Shaping a minibinder for a bacterial DNA-deoxyinosine glycosylase

The target, DNA-deoxyinosine glycosylase: MAPVIDPHAKVLILGSMPGAKSLEAQHYYGNPRNHFWEIIFALLEKEDPVTYEDRLSLLKKHHVALWDVIHSCYREGSLDSAIKEEYPNDLKTLLREHPQIKAIAFNGGKAYRSYKKHFGLDEESGLVYLPLPSTSPMRGKHVKTLPEKLEAWSVLEEYL

The starting binder, 76 residues long: QNPFDKGIDIEKLTQISENIYRIILKSKKGTSIIIITLKPKDTFTLEYKGEVYEYEGAFESDIEIEDFVKDFLANI

Here is the predicted structure of the unmutated complex.
């Protein structure tokens, strides 16, 4: 999917790769059960406008950009083979073209690990790298609750 | 090291049937296995070391399964 970004972006939020519902709708975090939109508008102290177009407009107004680390994935062999080749999005070019980005937030551990693998962390860039818990709507034992995820995501407020 | 990295790595993730995933874990103490079984109505189970955990949620990709397993291991 194409990034959601304009020249004024200060914060880039990266998922690992779009899920099936997001890809079908062509909407970032298109699964209505995903907590991303609830969390991000809580952090912005804004009411969720609900429509996707208005959600994106509000993110851009607050200098928030969206993309994913992984462009495509290739499964090697048959169904019994689990080895996948990851082909990343061109985040090097995106970051070079958007020098006002100060922070990169990673939605989920896979996004963070994949970014480190393909691009490394540039400790001298002045960029802040924020690994955050996934906004996927899982509930059960040993899974962070929505309030706990919101608390973890609140580190992003400094950069909004 | 962050909470994801308790010295346990995902060695291999395999979809062994339409609704069943096997995750092979490797650590300094050896190999262990997680079985995730997808169930109707957006539920699933995770079996690890003889314990079965029940969850609400659904996975939209194998990447989400990997993320879930890492988060699970960080919190047990």
């Amino acid at each position: 999917m194409a990034p959601v970004i304009d020249p004024h972006a200060k914060v880039l939020i990266l998922g690992s790769m779009p899920g099936a519902k997001s890809l079908e709708a062509q909407h970032y975090y298109g699964n209505p059960r995903n907590h991303f939109w609830e969390i991000i508008f809580a952090l912005l102290e804004k009411e969720d406008p609900v429509t996707y177009e208005d959600r994106l407009s509000l993110l851009k107004k607050h200098h928030v950009a969206l993309w994913d680390v992984i462009h495509s994935c290739y499964r090697e062999g048959s169904l019994d083979s689990a080895i996948k080749e990851e082909y990343p999005n061109d985040l090097k070019t995106l970051l070079r073209e958007h020098p006002q980005i100060k922070a990169i937030a990673f939605n989920g551990g896979k996004a963070y690990r994949s970014y480190k693998k393909h691009f490394g962390l540039d400790e001298e860039s002045g960029l802040v790298y924020l690994p955050l818990p996934s906004t996927s709507p899982m509930r059960g034992k040993h899974v962070k609750t929505l309030p706990e995820k919101l608390e973890a995501w609140s580190v992003l407020e400094e950069y909004l | 090291q962050n909470p994801f990295d308790k010295g346990i790595d995902i060695e291999k993730l395999t979809q062994i049937s339409e609704n069943i995933y096997r995750i092979i874990l490797k650590s300094k103490k050896g190999t262990s296995i997680i079985i995730i079984t997808l169930k109707p109505k957006d539920t699933f189970t995770l079996e690890y070391k003889g314990e079965v955990y029940e969850y609400e949620g659904a996975f939209e990709s194998d990447i989400e399964i990997e993320d879930f397993v890492k988060d699970f291991l960080a919190n047990i």

The site is rich in positive charge. The binder's helix presents acidic side chains to target Arg75, Lys84, Lys110 and Arg113, while several binder aromatic rings meet the target loop from Met138 to Val143.

All structures and binding effects here are model predictions, not experimental findings. Each candidate adds binder mutations to the working design, the highest-ranked sequence so far.

What does F4L/F59D do to the starting binder? It ranks far lower. Binder Phe59 originally rests against target Met138, and Phe4 grazes target Arg113. The candidate cannot be placed reliably, so its contacts are unknown, though a charge beside methionine is a plausible cost.

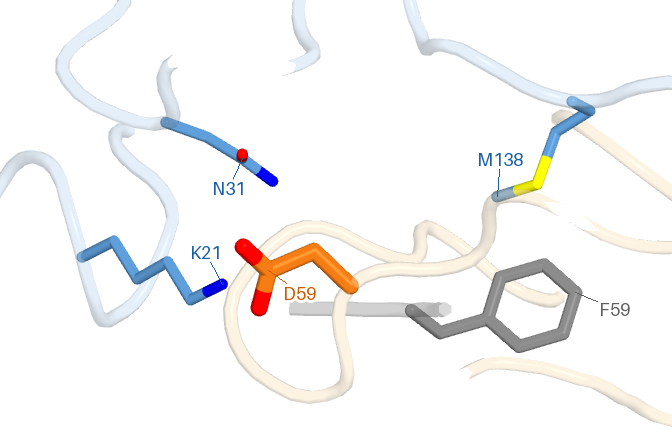
F59D laid onto the earlier pose near target Lys21, Asn31 and Met138, with the old side chain gray, the new one orange and target residues blue. Throughout, dashed lines are the polar contacts of just the one model drawn; the description keeps to bonds found in a majority of the models.

How does F4Y/D67N/K70E fare? The modelled interaction gets much stronger, and this becomes the working design. Binder Tyr4 settles against target Gly109, Tyr112, Pro131 and Leu132. Binder Asn67 keeps the hydrogen bonds to the target backbone at Gly109 and Lys110, and trades a salt bridge with target Arg113 for a hydrogen bond to target Ser134. Binder Glu70 now pairs with that arginine, replacing a like charge. Any of these may contribute.

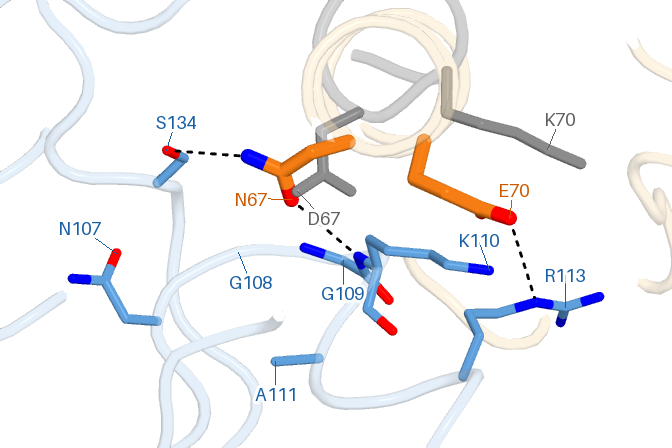
D67N and K70E beside target Gly109, Lys110, Arg113 and Ser134.

What follows from Y4E/D9Y/Q15R? The set is predicted to be very damaging. Binder Glu4 gains salt bridges to target Arg113 and Lys116 but gives up the ring's broad contact. Binder position 9 loses its own bridge to target Arg113, and the new Arg15 sits near target Arg75, where repulsion is likely.

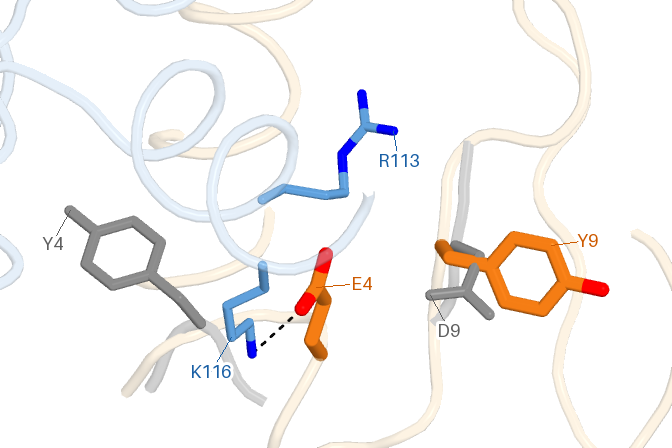
Y4E and D9Y near target Arg113 and Lys116, with the old binder laid onto the new pose.

Where does F44H/E56S/F72V rank? Far below the working design. Binder His44 loses phenylalanine's contact with target Met138, and binder Val72 touches that methionine instead of target His142. The backbone hydrogen bond from binder position 56 moves from target Arg139 to Pro137. Losing both phenyl rings probably loosens the fit around this loop.

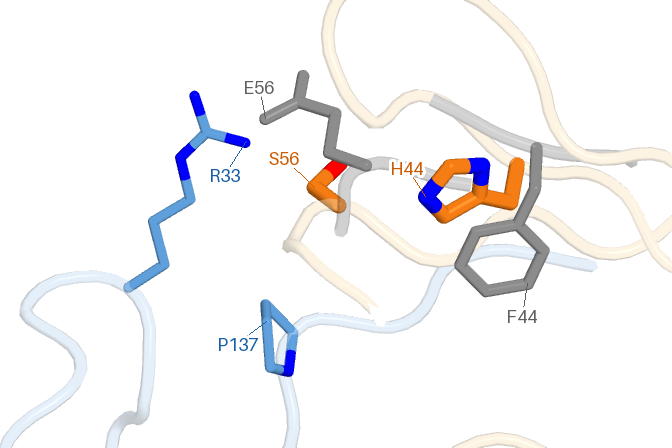
E56S and F44H near target Arg33 and Pro137, with the old binder laid onto the new pose.

What happens with D62E/D71E? It is predicted to be advantageous, and both mutations are carried forward. Each keeps its charge and adds a methylene group. Binder Glu62 bridges to target Lys84 as well as Arg75. Binder Glu71 retains hydrogen bonds to the target backbone at Gly109 and Ser134 and now lies against target Pro133 and Ser134. Extra reach seems useful at one or both positions.

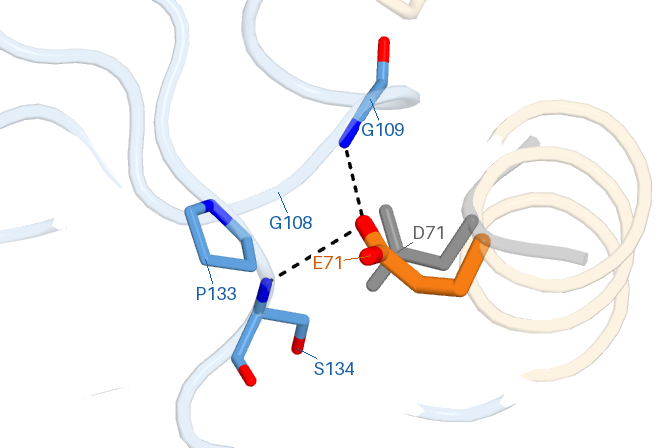
D71E beside target Gly108, Gly109, Pro133 and Ser134.

How does A58I/E70D/E71D compare? The modelled interaction gets much weaker. Binder Ile58 stays marginal and Asp70 still pairs with target Arg113, but binder Asp71 loses its bond to target Gly109 and its contact with target Pro133. Binder Tyr4 also loses hydrogen bonds. The shorter acids may unsettle this whole patch.

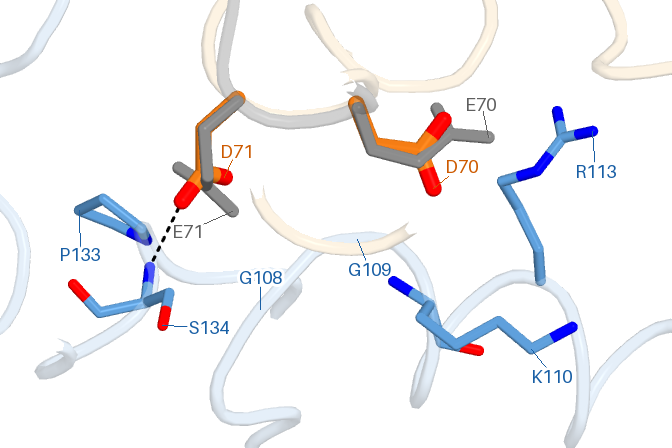
E71D and E70D among target Gly109, Lys110, Arg113, Pro133 and Ser134.

What is the effect of D9Y/F72S? The candidate ranks lower. Binder Tyr9 only brushes target Arg113, where aspartate forms a salt bridge, and the small binder Ser72 no longer reaches target His142. Either loss could account for the drop.

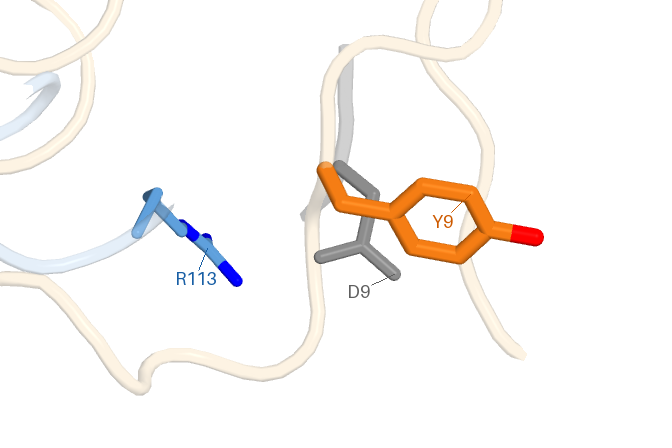
D9Y beside target Arg113.

What about E56M/N75D/I76Q? It is predicted to be tolerated, ranking about level, and the working design stays. Binder position 56 bonds to target Arg139 backbone to backbone, which methionine also allows. Binder Asp75 and Gln76 both hydrogen-bond to target His142, perhaps offsetting a lost bond to target Lys144.

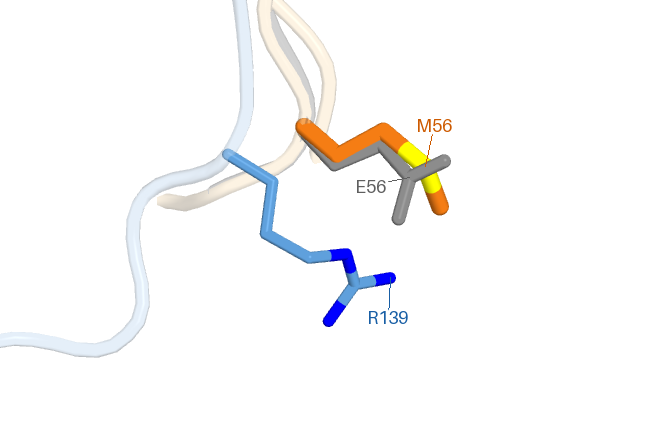
E56M beside target Arg139.

How does the binder respond to P3I/E60L/E62A? Its modelled interaction weakens. Binder Leu60 cannot reproduce glutamate's hydrogen bonds to the target backbone at Ala20 and Lys21, or the salt bridge to that lysine. Binder Ala62 gives up the bridges to target Arg75 and Lys84. New nonpolar contacts, from binder Ile3 and Ala62 to target Pro133 and Ile83 respectively, apparently do not compensate.

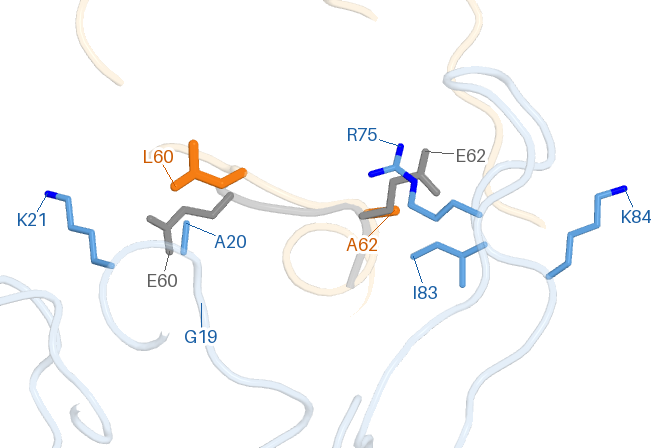
E60L and E62A near target Ala20, Lys21, Arg75, Ile83 and Lys84.

What comes of D5N/N67F? It ranks far lower. Binder Asn5 lets go of target Tyr112 and Lys116. Binder Phe67 loses asparagine's hydrogen bonds and lies against target Ser16, Met17, Ile83 and Lys110. The binder shifts and its Tyr4 loses contacts, suggesting that a bulky ring fits poorly in the polar niche at position 67.

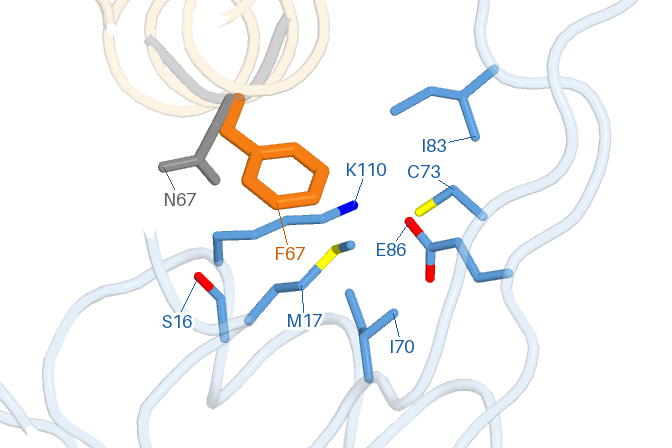
N67F near target Ser16, Met17, Ile83 and Lys110, with the old binder laid onto the new pose.

Where does E62D/F68Y land? The pair is predicted to be damaging. The shorter binder Asp62 keeps its bridge to target Arg75 but loses target Lys84. Binder Tyr68 stays on target Met138 while exchanging target Val143 for Ser136, possibly to accommodate its hydroxyl.

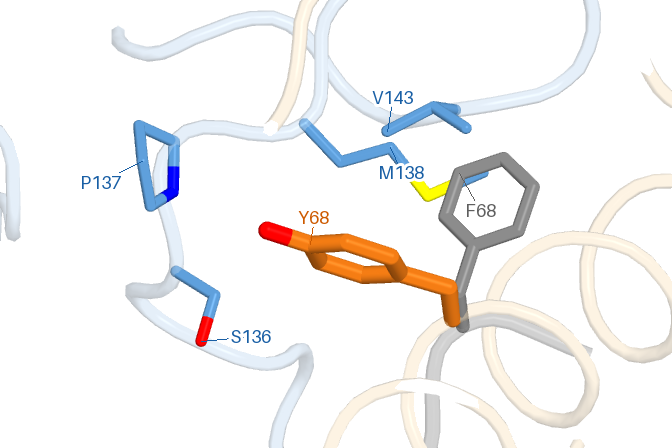
F68Y beside target Ser136, Pro137, Met138 and Val143.

What does E62R/E64A/E70D bring? A weaker modelled interaction. Binder Arg62 touches target Glu76 but forfeits the bridges to target Arg75 and Lys84. Binder position 64 has little contact to lose and Asp70 keeps its bridge to target Arg113, so the charge reversal is the likeliest cause.

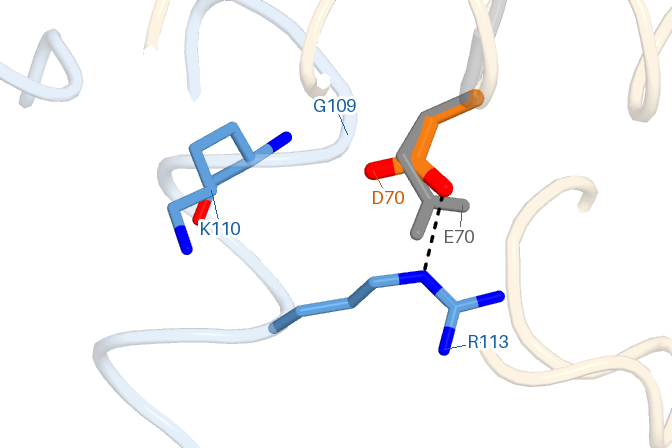
E70D beside target Gly109, Lys110 and Arg113.

How does Y53P/F72E turn out? It is predicted to be severely damaging. Binder Tyr53 covers target Lys141 and His142, and binder Phe72 meets the same histidine. Neither replacement keeps a lasting contact. Proline may also distort the binder strand, whose Tyr55 loses a hydrogen bond to the target backbone.

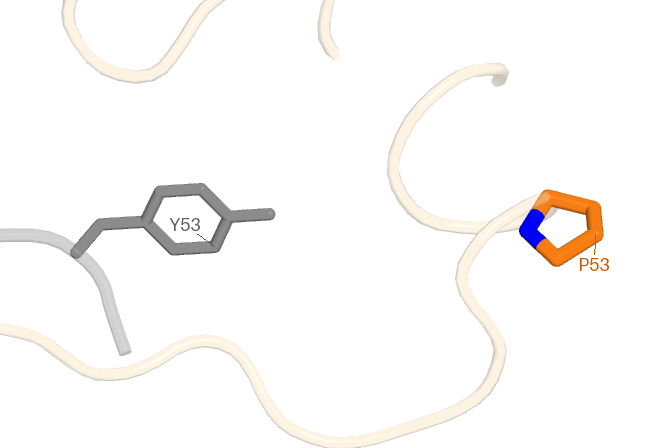
Y53P, with the old binder laid onto the new pose and no target residue close enough to draw.

And Y4L/E64Q/F68H? This candidate ranks lower. Binder Leu4 touches target Tyr112, Arg113 and Lys116 but leaves target Pro131 and Leu132. Binder His68 loses target Val143, while binder Gln64 remains peripheral. Poorer packing at positions 4 and 68 is a reasonable explanation.

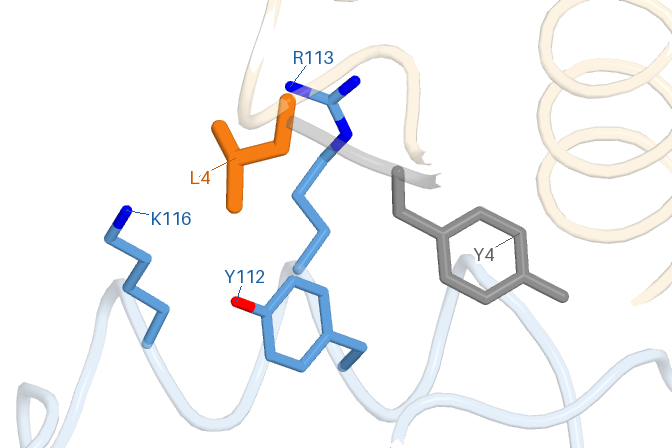
Y4L near target Tyr112, Arg113 and Lys116, with the old binder laid onto the new pose.

What results from Y4F/I63F/N75D? The modelled interaction gets weaker. Without the hydroxyl, binder Phe4 makes no bond to the backbone of target Leu132, and both it and binder Asp5 lose target Tyr112. Binder Phe63 trades target Cys73 for Ser16, Ile70 and Ile83, and binder Asp75 loses target Lys144. Since N75D also appears in a tolerated set, the other mutations are likelier causes.

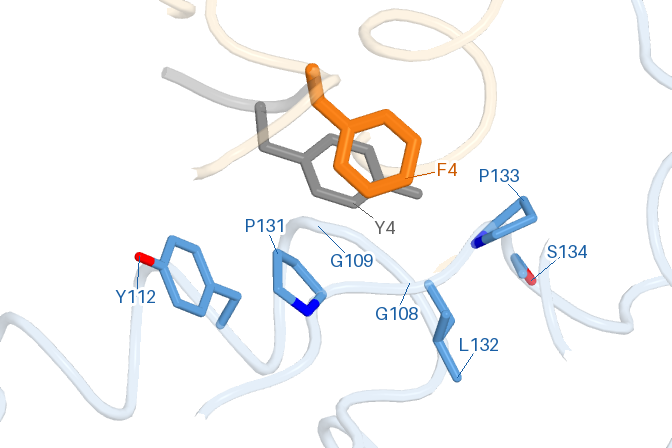
Y4F among target Gly109, Tyr112, Pro131, Leu132 and Pro133.

How does K28E/A58V rank? About the same, so the working design is retained. Binder position 28 has no lasting target contact with either charge, and position 58 only skims target Met138 with either side chain.

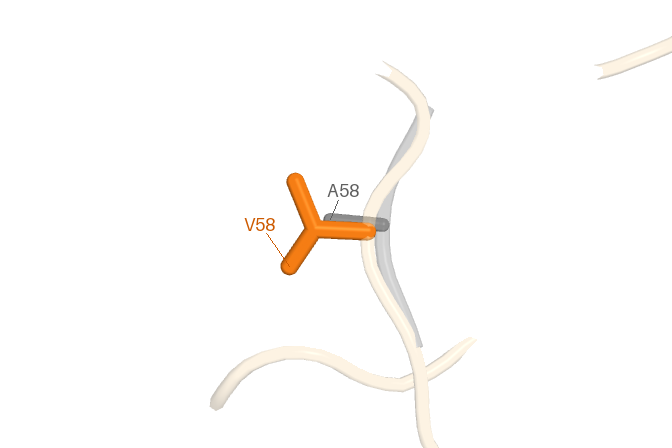
A58V, with no target residue close enough to draw.

The best design overall carries F4Y/D62E/D67N/K70E/D71E. It ranks far higher than the start, and its interface is predicted with confidence.

Its sequence: QNPYDKGIDIEKLTQISENIYRIILKSKKGTSIIIITLKPKDTFTLEYKGEVYEYEGAFESEIEIENFVEEFLANI

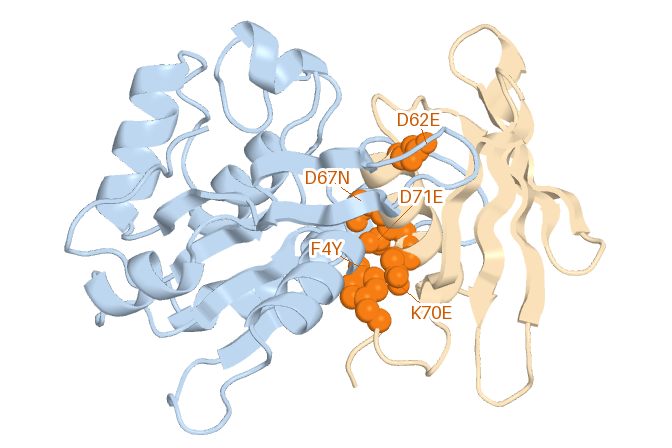
The final complex, with the target pale blue, the binder pale orange and side chains that differ from the start as orange spheres.

The predictions favor a binder that answers this target's positive charges with well-placed acids: Glu60 for target Lys21, Glu62 for target Arg75 and Lys84, Asp9 and Glu70 for target Arg113, and Asp5 for target Lys116. They also favor side chains that hydrogen-bond to the target backbone, notably binder Tyr4, Asn67 and Glu71. Around target Met138 to Val143, they prefer the aromatic rings of binder Phe44, Tyr53, Phe59, Phe68 and Phe72.

Because the mutations come in groups, these single-position preferences are inferences. Binder positions 28, 56, 58, 75 and 76 appear to allow some variation. The predictions argue against shortening the binder's acids at 62 and 71, placing positive charge near target Arg75, putting a bulky ring at binder position 67, or stripping away the aromatic contacts.